# Tuning a nanobody against Macrococcus acylphosphatase

The target is an acylphosphatase from Macrococcus, a small enzyme that hydrolyses acyl phosphates.

Target sequence: MITEHIRVYGRVQGVGFRNATAKLASKFKVTGTVQNVDDFVEVFISGEYDEVKAFSDKVIKGPAPFSKVISYEIKEISFRDFKQFKQI

The binder is a nanobody of 117 residues, numbered sequentially along the chain.

Starting nanobody: QVQLVESGGGLVQPGGSLRLSCAASRSISGFSLVGWYRQAPGKERESVASHHVKNYINYADSVKGRFTISRDNAKNTVYLQMNSLKPEDTAVYYCTTSSFEDDTRSWGQGTQVTVSS

A model of the two together, with the target as the first chain:
């Protein structure tokens, strides 16, 4: 079990990014959060390594049709236990 | 952990210019965000300009084309060039930095900018 902490930059707020990310999360065995912070989107993803990596790869490619991810930062952190994947 | 000190604020007529400086107490070259926020009386603090990793720069719509953020990593200093100032730009301007690796955020004390005829 791992947790990834992600910040995505670009046209990522006001374009359905959080909603699309939360909907996509249902296709993976992951928990976590997606939130607008400052001018970026912050994502936490917890789960088994392969599930987390598969989901985060789709997140950084921009899950919403009108989003555009210009840049991102990812790090692995100590496991955080979320109850579900939530848009906040 | 990092101390930030803003300067360059003051009173200016509409249409005027000011350049804000933010001196950092240590290197900011590795910080994931350096930026400027402002807070007008009775309003919430809002982002004005931000300089992110890989030279991604973002501006609030209200200042696009008028304000320019830059940084000089050798001097550990962040600048905000403010041109074509309007009365609605009147606020306390705060410098901020964020480290993704340390999960930390630092703020300066603020500098007052007043645009009045």
């Amino acid at each position: 079990m791992i947790t990834e902490h992600i910040r995505v930059y670009g046209r990522v707020q006001g374009v359905g990014f959080r909603n699309a990310t939360a909907k996509l999360a249902s296709k993976f065995k992951v928990t976590g959060t997606v939130q607008n912070v400052d001018d970026f989107v912050e994502v936490f993803i917890s789960g088994e390594y392969d599930e987390v990596k598969a989901f985060s790869d789709k997140v950084i490619k921009g899950p919403a049709p009108f989003s555009k991810v210009i840049s991102y930062e990812i790090k692995e952190i100590s496991f955080r236990d979320f109850k579900q994947f939530k848009q906040i | 952990q990092v101390q930030l000190v803003e300067s360059g604020g003051g009173l200016v007529q509409p249409g005027g210019s000011l350049r804000l400086s933010c001196a950092a107490s240590r290197s900011i070259s590795g910080f994931s965000l350096v930026g400027w926020y402002r807070q007008a009386p009775g309003k919430e603090r809002e982002s004005v300009a931000s300089h992110h990793v890989k030279n991604y720069i973002n501006y609030a719509d209200s200042v696009k084309g008028r304000f320019t953020i830059s940084r000089d990593n050798a001097k550990n200093t962040v600048y905000l060039q403010m041109n074509s100032l309007k009365p609605e730009d009147t606020a306390v301007y705060y410098c901020t930095t964020s480290s993704f690796e340390d999960d930390t955020r630092s703020w300066g004390q603020g500098t007052q900018v007043t645009v009045s005829s």

The site lies mainly on the target's beta strands, including H5, R7, Y9, F40, I70 and E73 to K75, with D38 and D39 in an adjoining loop. At the start, the nanobody's CDR2 lies against target Y9 and D39, while its CDR3 reaches target R7, D38 and K75.

All structures and binding outcomes here come from a prediction model, and none has been measured in a laboratory. Each mutant is built from and compared with the template, meaning the best design so far. Mutations are always in the nanobody.

## V53A and Y56R

In CDR2, V53 packs against target Y9 and E73, and Y56 against target Y9 and I70. What happens when the valine shrinks to alanine and the tyrosine becomes arginine?

Result: Predicted affinity is lower, and the template stays. The model cannot place this mutant with confidence. Both mutations probably weaken the packing around target Y9, though their shares cannot be separated.

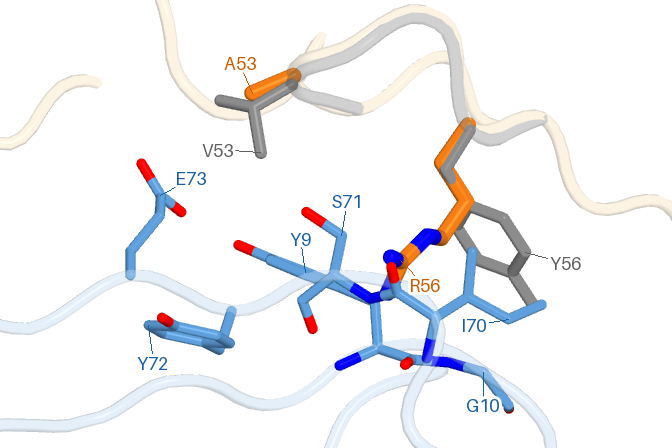
V53A and Y56R are overlaid on the template's pose near target Y9, I70 and E73, with old side chains gray, new ones orange and target residues blue. Dashes in these pictures mark polar contacts in a single prediction; the discussion ignores those that don't recur across predictions.

## H52Y, K54G and S98D

In CDR2, H52 rests on target Y9 and hydrogen bonds to target D39, while K54 only grazes target S71. S98 in CDR3 hydrogen bonds to target R7. How do tyrosine, glycine and aspartate fare in these places?

Result: The combination is predicted to boost binding greatly, and it becomes the template. Y52 packs against target Y9, D39 and F40, hydrogen bonding to both the side chain and backbone of D39. D98 forms a salt bridge with target R7, although it sits near the like charge of target D38. G54 still only grazes target S71.

Neighbours adjust too. Nanobody S32 switches its hydrogen bond from target R7 to E73, and nanobody S50 loses its bond to target D39. The nanobody gains hydrogen bonds from its V53 backbone to target S71, and from its Y56 to the backbone of target G10. The larger ring and the charge pair are plausible contributors, but no single mutation can claim the gain.

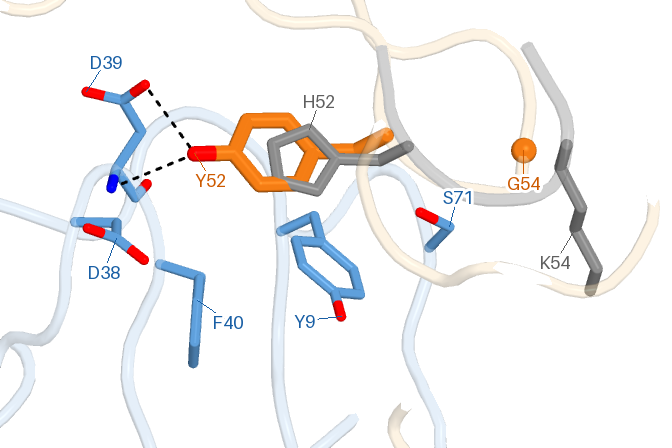
H52Y and K54G are shown with target Y9, D39, F40 and S71.

## G54R, D98Y and D103T

G54 has little contact with the target, whereas D98 and D103 in CDR3 form salt bridges with target R7 and K75, respectively. What follows from adding an arginine and making both aspartates neutral?

Result: This mutant is far less likely to bind, by the model, and has no reliable pose. Removing the acidic partners of basic target residues is a likely cause, though R54 may contribute.

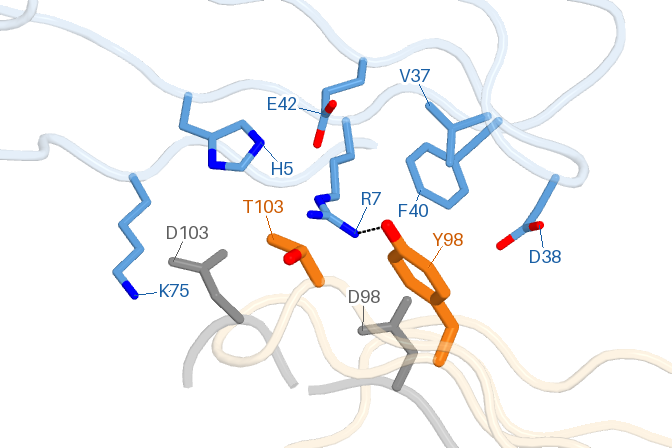
D98Y and D103T are shown with target R7, D38 and K75.

## N58K

N58 in CDR2 lies against target D39 and hydrogen bonds to it. How does a longer, positively charged lysine compare?

Result: Predicted affinity is higher, so K58 joins the template. It packs against target D39 without the hydrogen bond, and no salt bridge appears. The contacts do not explain the gain, but a general attraction to the acidic loop might.

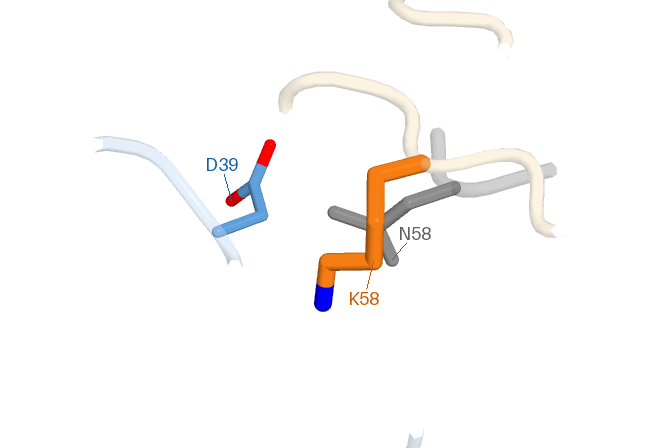
N58K is shown beside target D39.

## V53F, Y56N and D98Q

V53 and Y56 both pack on target Y9, and D98 pairs with target R7. What if the valine grows into a ring, the tyrosine becomes a small amide and the aspartate a neutral glutamine?

Result: The changes are predicted to diminish binding sharply, and the template is kept. No dependable pose emerges. Crowding at 53, lost packing at 56 and lost charge at 98 are all possible reasons.

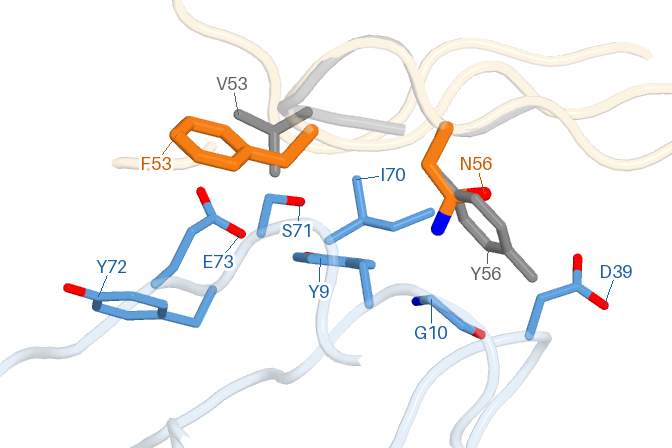
V53F and Y56N are overlaid on the template's pose near target Y9, G10, I70 and E73.

## S50F, Y52A and D98N

S50 in CDR2 just brushes target D39, Y52 spans target Y9, D39 and F40, and D98 bridges to target R7. What does moving the aromatic bulk from 52 to 50 do, together with an amide at 98?

Result: Predicted affinity is much lower. F50 packs on target D39, A52 keeps only target Y9, and N98 offers target R7 a hydrogen bond in place of the salt bridge. Nanobody L33, Y37 and S47 pick up contacts with target D39, while K58 loses its own. These new contacts apparently cannot replace the tyrosine and the charge pair.

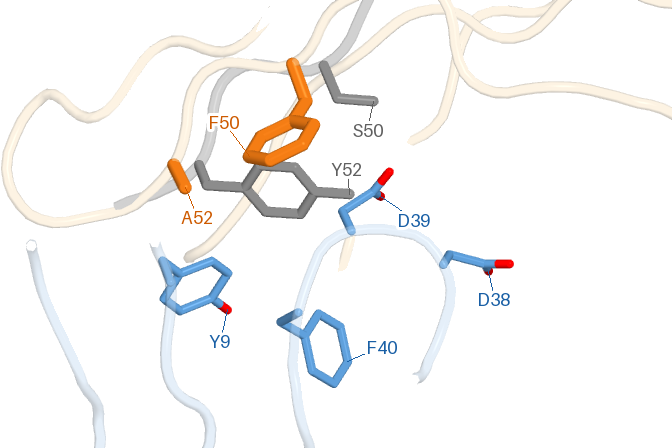
Y52A and S50F are shown with target Y9, D39 and F40.

## Y52F

Y52 packs with its ring and hydrogen bonds to target D39. Phenylalanine is the same side chain without the hydroxyl. How much does that difference matter?

Result: This mutation alone is predicted to diminish binding greatly, leaving no confident pose. The hydroxyl's bonding to target D39 therefore seems central, and Y52 stays.

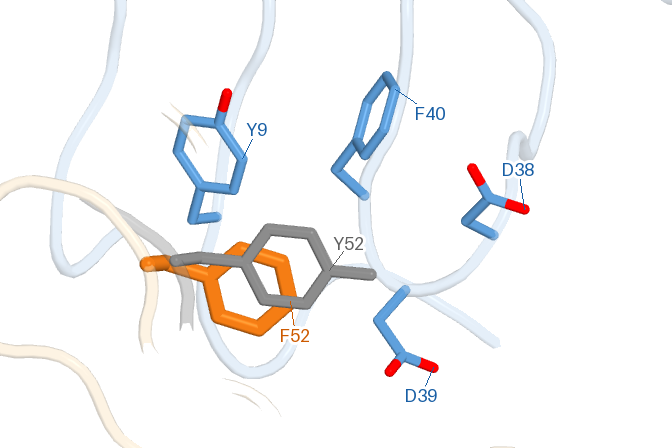
Y52F is shown with target Y9, D38, D39 and F40.

## D98N and F100L

D98 pairs with target R7. Nearby in CDR3, F100 lies across target H5, R7, E73, I74 and K75, and its backbone hydrogen bonds to K75. How do asparagine and leucine serve here?

Result: By the model, the mutant is much less likely to bind, and its placement is uncertain. Leucine is hydrophobic but lacks a flat face to cover the strands, which may compound the loss of charge at 98.

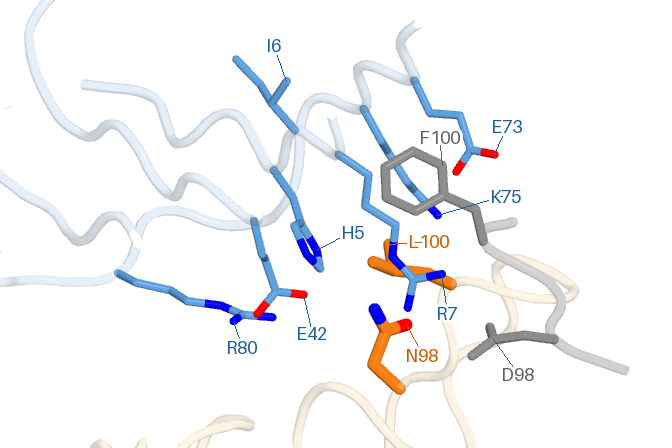
F100L and D98N are shown with target H5, R7, E73 and K75.

## F100W

F100 covers the patch between target H5, R7 and K75. What does the larger ring system of tryptophan do there?

Result: Predicted affinity is lower, so F100 remains. W100 touches the same target residues and keeps the backbone bond, but neighbouring nanobody E101 loses its backbone hydrogen bond to target K75. The extra bulk may nudge the loop while reaching no new partner.

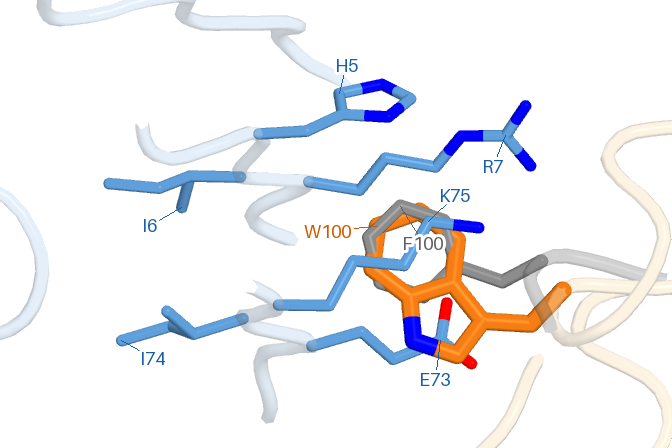
F100W is shown with target H5, R7, E73, I74 and K75.

## V53Q, Y56E and F100I

V53 and Y56 pack around target Y9, and F100 covers the strands beside target R7. What happens with glutamine and glutamate in CDR2 and a branched isoleucine in CDR3?

Result: A large drop in affinity is predicted, with no trustworthy pose. Both packing regions change at once and probably fit less closely, so no one mutation can be blamed.

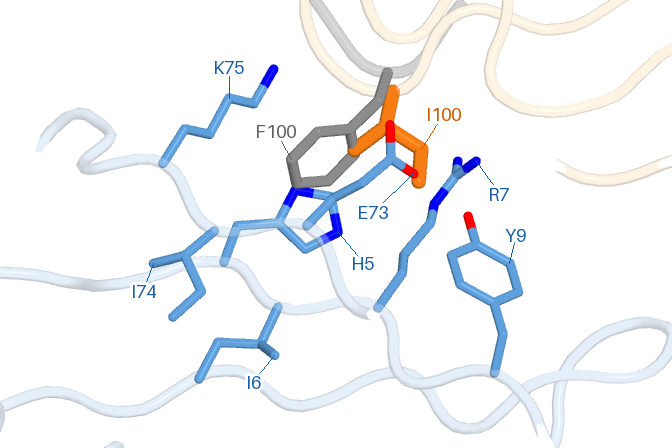
F100I is overlaid on the template's pose near target H5, R7, E73 and K75.

## S32K and F100R

In this template, S32 in CDR1 only lightly touches target R7, Y9 and E73, while F100 packs on target R7, E73 and K75, among others. How does this mix of charges receive a lysine and an arginine?

Result: The pair is predicted to diminish binding severely, and the model settles on no pose. Repulsion from target R7 and K75, along with loss of the ring, may outweigh any attraction to target E73.

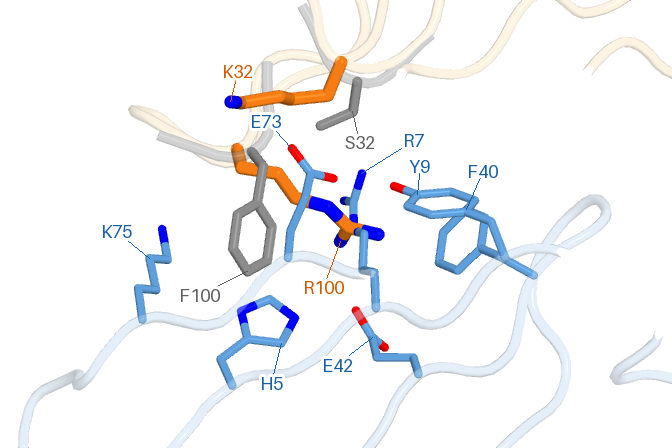
F100R and S32K are overlaid on the template's pose near target R7, Y9, E73 and K75.

## Y56Q

Y56 packs against target Y9, G10 and I70 and hydrogen bonds to the G10 backbone. Glutamine can hydrogen bond too, but has no ring. How does it compare?

Result: Predicted affinity is far lower, and no confident pose is found. Since nothing else changes, the tyrosine itself matters, probably because its ring both packs and positions the hydroxyl.

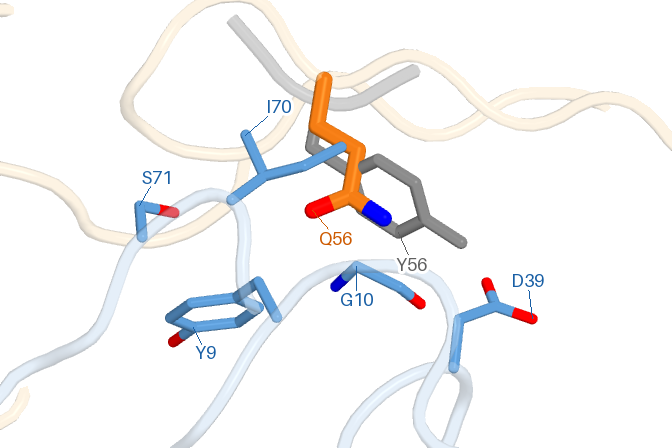
Y56Q is overlaid on the template's pose near target Y9, G10 and I70.

## Y52S, G54T and F100W

Y52 bonds to target D39, G54 skims target I70 and S71, and F100 lies across the strands. What comes of a shorter hydroxyl side chain at 52, threonine at 54 and tryptophan at 100?

Result: The model rates this mutant far less likely to bind and cannot place it reliably. The drop exceeds that for F100W alone, implicating the CDR2 mutations. Serine is probably too short to do the tyrosine's work.

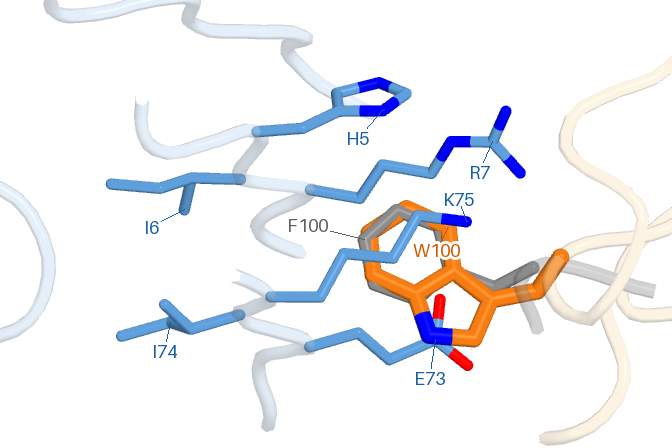
F100W is shown with target H5, R7, E73 and K75.

## S50G

S50 makes only glancing contact with target D39. What is the effect of removing its side chain?

Result: S50G is predicted to diminish binding, and the serine stays. G50 has no steady target contact, and nanobody E101 loses its backbone bond to target K75. The contacts offer no clear explanation, though serine may help hold CDR2 in shape.

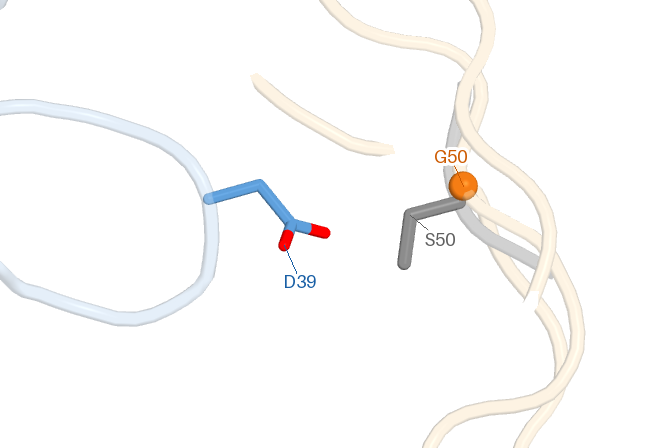
S50G is shown beside target D39.

## Y56R

Y56 sits against target Y9, G10 and I70. Arginine has a flat tip that can stack and donate hydrogen bonds. How does it fare as the only mutation?

Result: Predicted affinity is much lower, without a dependable pose. As with glutamine, a flexible polar side chain seems a poor match for this largely nonpolar patch.

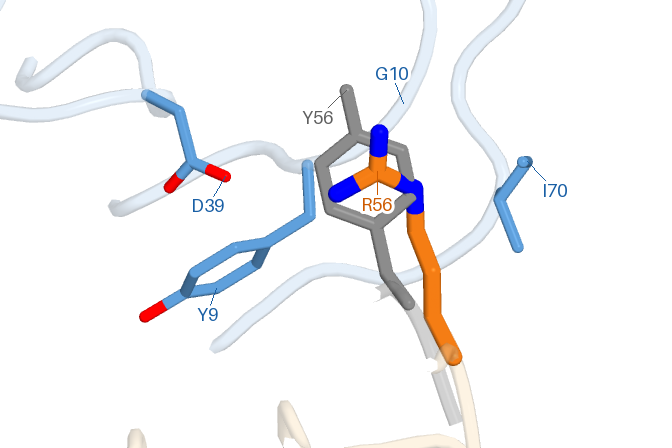
Y56R is shown with target Y9, G10 and I70.

## Y52F and E101R

Y52 packs on target Y9, D39 and F40 and hydrogen bonds to D39. E101 in CDR3 bonds to target K75 through its backbone. What does removing the hydroxyl do alongside a charge reversal at 101?

Result: This mutant is much less likely to bind, by the model. F52 packs on target Y9 and D39 but loses F40 and the hydrogen bonds, while R101 scarcely touches target K75. Y52F alone causes a large predicted drop, so it could account for this one.

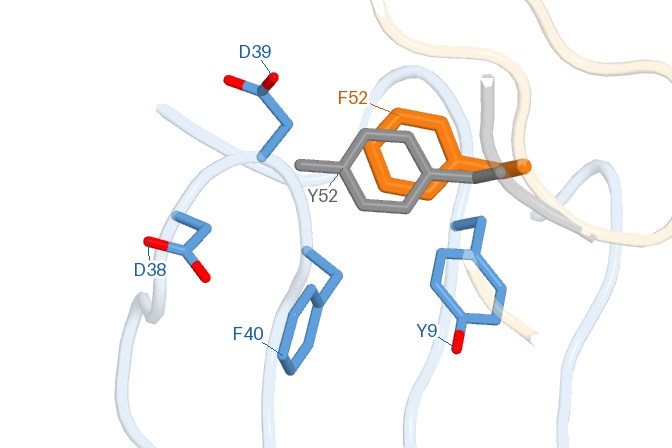
Y52F is shown with target Y9, D39 and F40.

## G54N, D98Y and D103Y

G54 brushes target I70 and S71, and D98 and D103 pair with target R7 and K75. How do an asparagine at 54 and tyrosines in place of both aspartates perform?

Result: The mutations are predicted to diminish binding strongly, and the pose is unresolved. Aromatic rings seem not to replace the salt bridges, although N54 could share the blame.

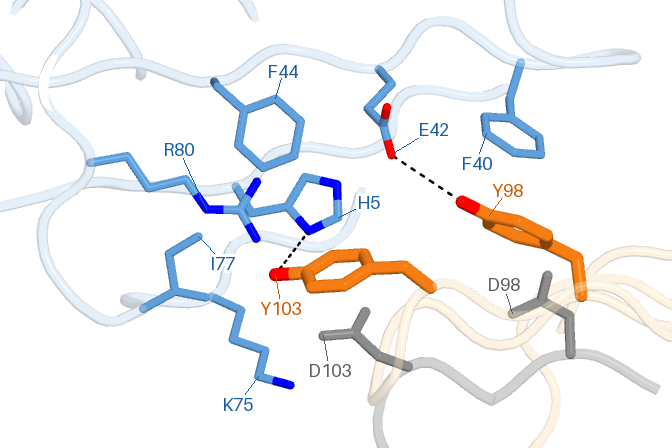
D103Y and D98Y are shown with target H5, F40 and K75.

## F31L and E101R

F31 in CDR1 has no steady contact with the target, and the E101 backbone bonds to target K75. What happens with leucine at 31 and arginine at 101?

Result: Predicted affinity is higher, and this mutant becomes the template. L31 also makes no steady contact, and R101 only grazes target K75, so that backbone bond appears dispensable. Nanobody D98 is no longer close to target D38, which may ease repulsion. The contacts otherwise leave the gain unexplained, and neither mutation is tested alone.

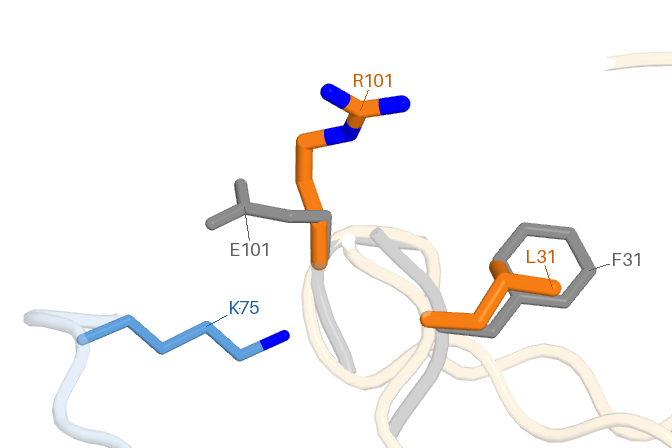
E101R and F31L are shown with target K75.

## The final design

The best design carries F31L, H52Y, K54G, N58K, S98D and E101R. Its predicted affinity is far higher than that of the starting nanobody, and the modelled interface is moderately confident.

Final nanobody: QVQLVESGGGLVQPGGSLRLSCAASRSISGLSLVGWYRQAPGKERESVASHYVGNYIKYADSVKGRFTISRDNAKNTVYLQMNSLKPEDTAVYYCTTDSFRDDTRSWGQGTQVTVSS

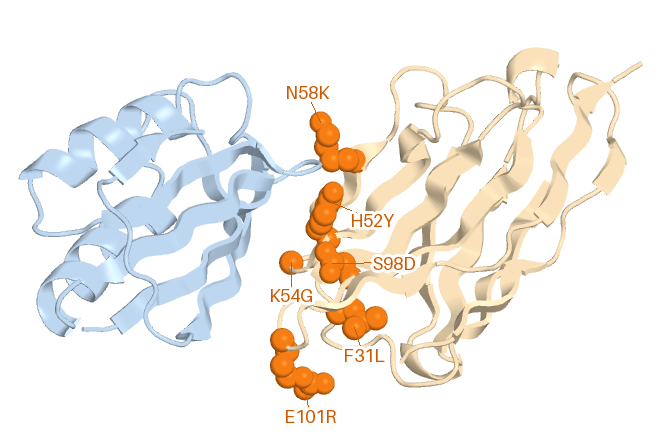
The final complex shows the target in pale blue, the nanobody in pale orange and the side chains that differ from the start as orange spheres.

## What this target wants from a binder

The predictions favor aromatic side chains at three nanobody positions. Position 52 needs tyrosine, with its ring against target Y9 and F40 and its hydroxyl at target D39. Position 56 also suits tyrosine, covering target Y9, G10 and I70. Position 100 takes phenylalanine over tryptophan on the patch around target H5, R7 and K75.

Around these rings, the predictions favor complementary charges: nanobody D98 with target R7, D103 with target K75, and R105 with target D38, plus K58 beside target D39. Nanobody V53 packs on target Y9 and E73, and S32 hydrogen bonds to that glutamate. Of these residues, only K58 is tested alone, so support for the others is less direct.

The changes to avoid, by the model, are removing the hydroxyl at 52, putting a flexible polar side chain at 56, enlarging the ring at 100 and trimming S50 to glycine. Combinations that remove the ring at 100 or the acid at 98 also have much lower predicted affinity.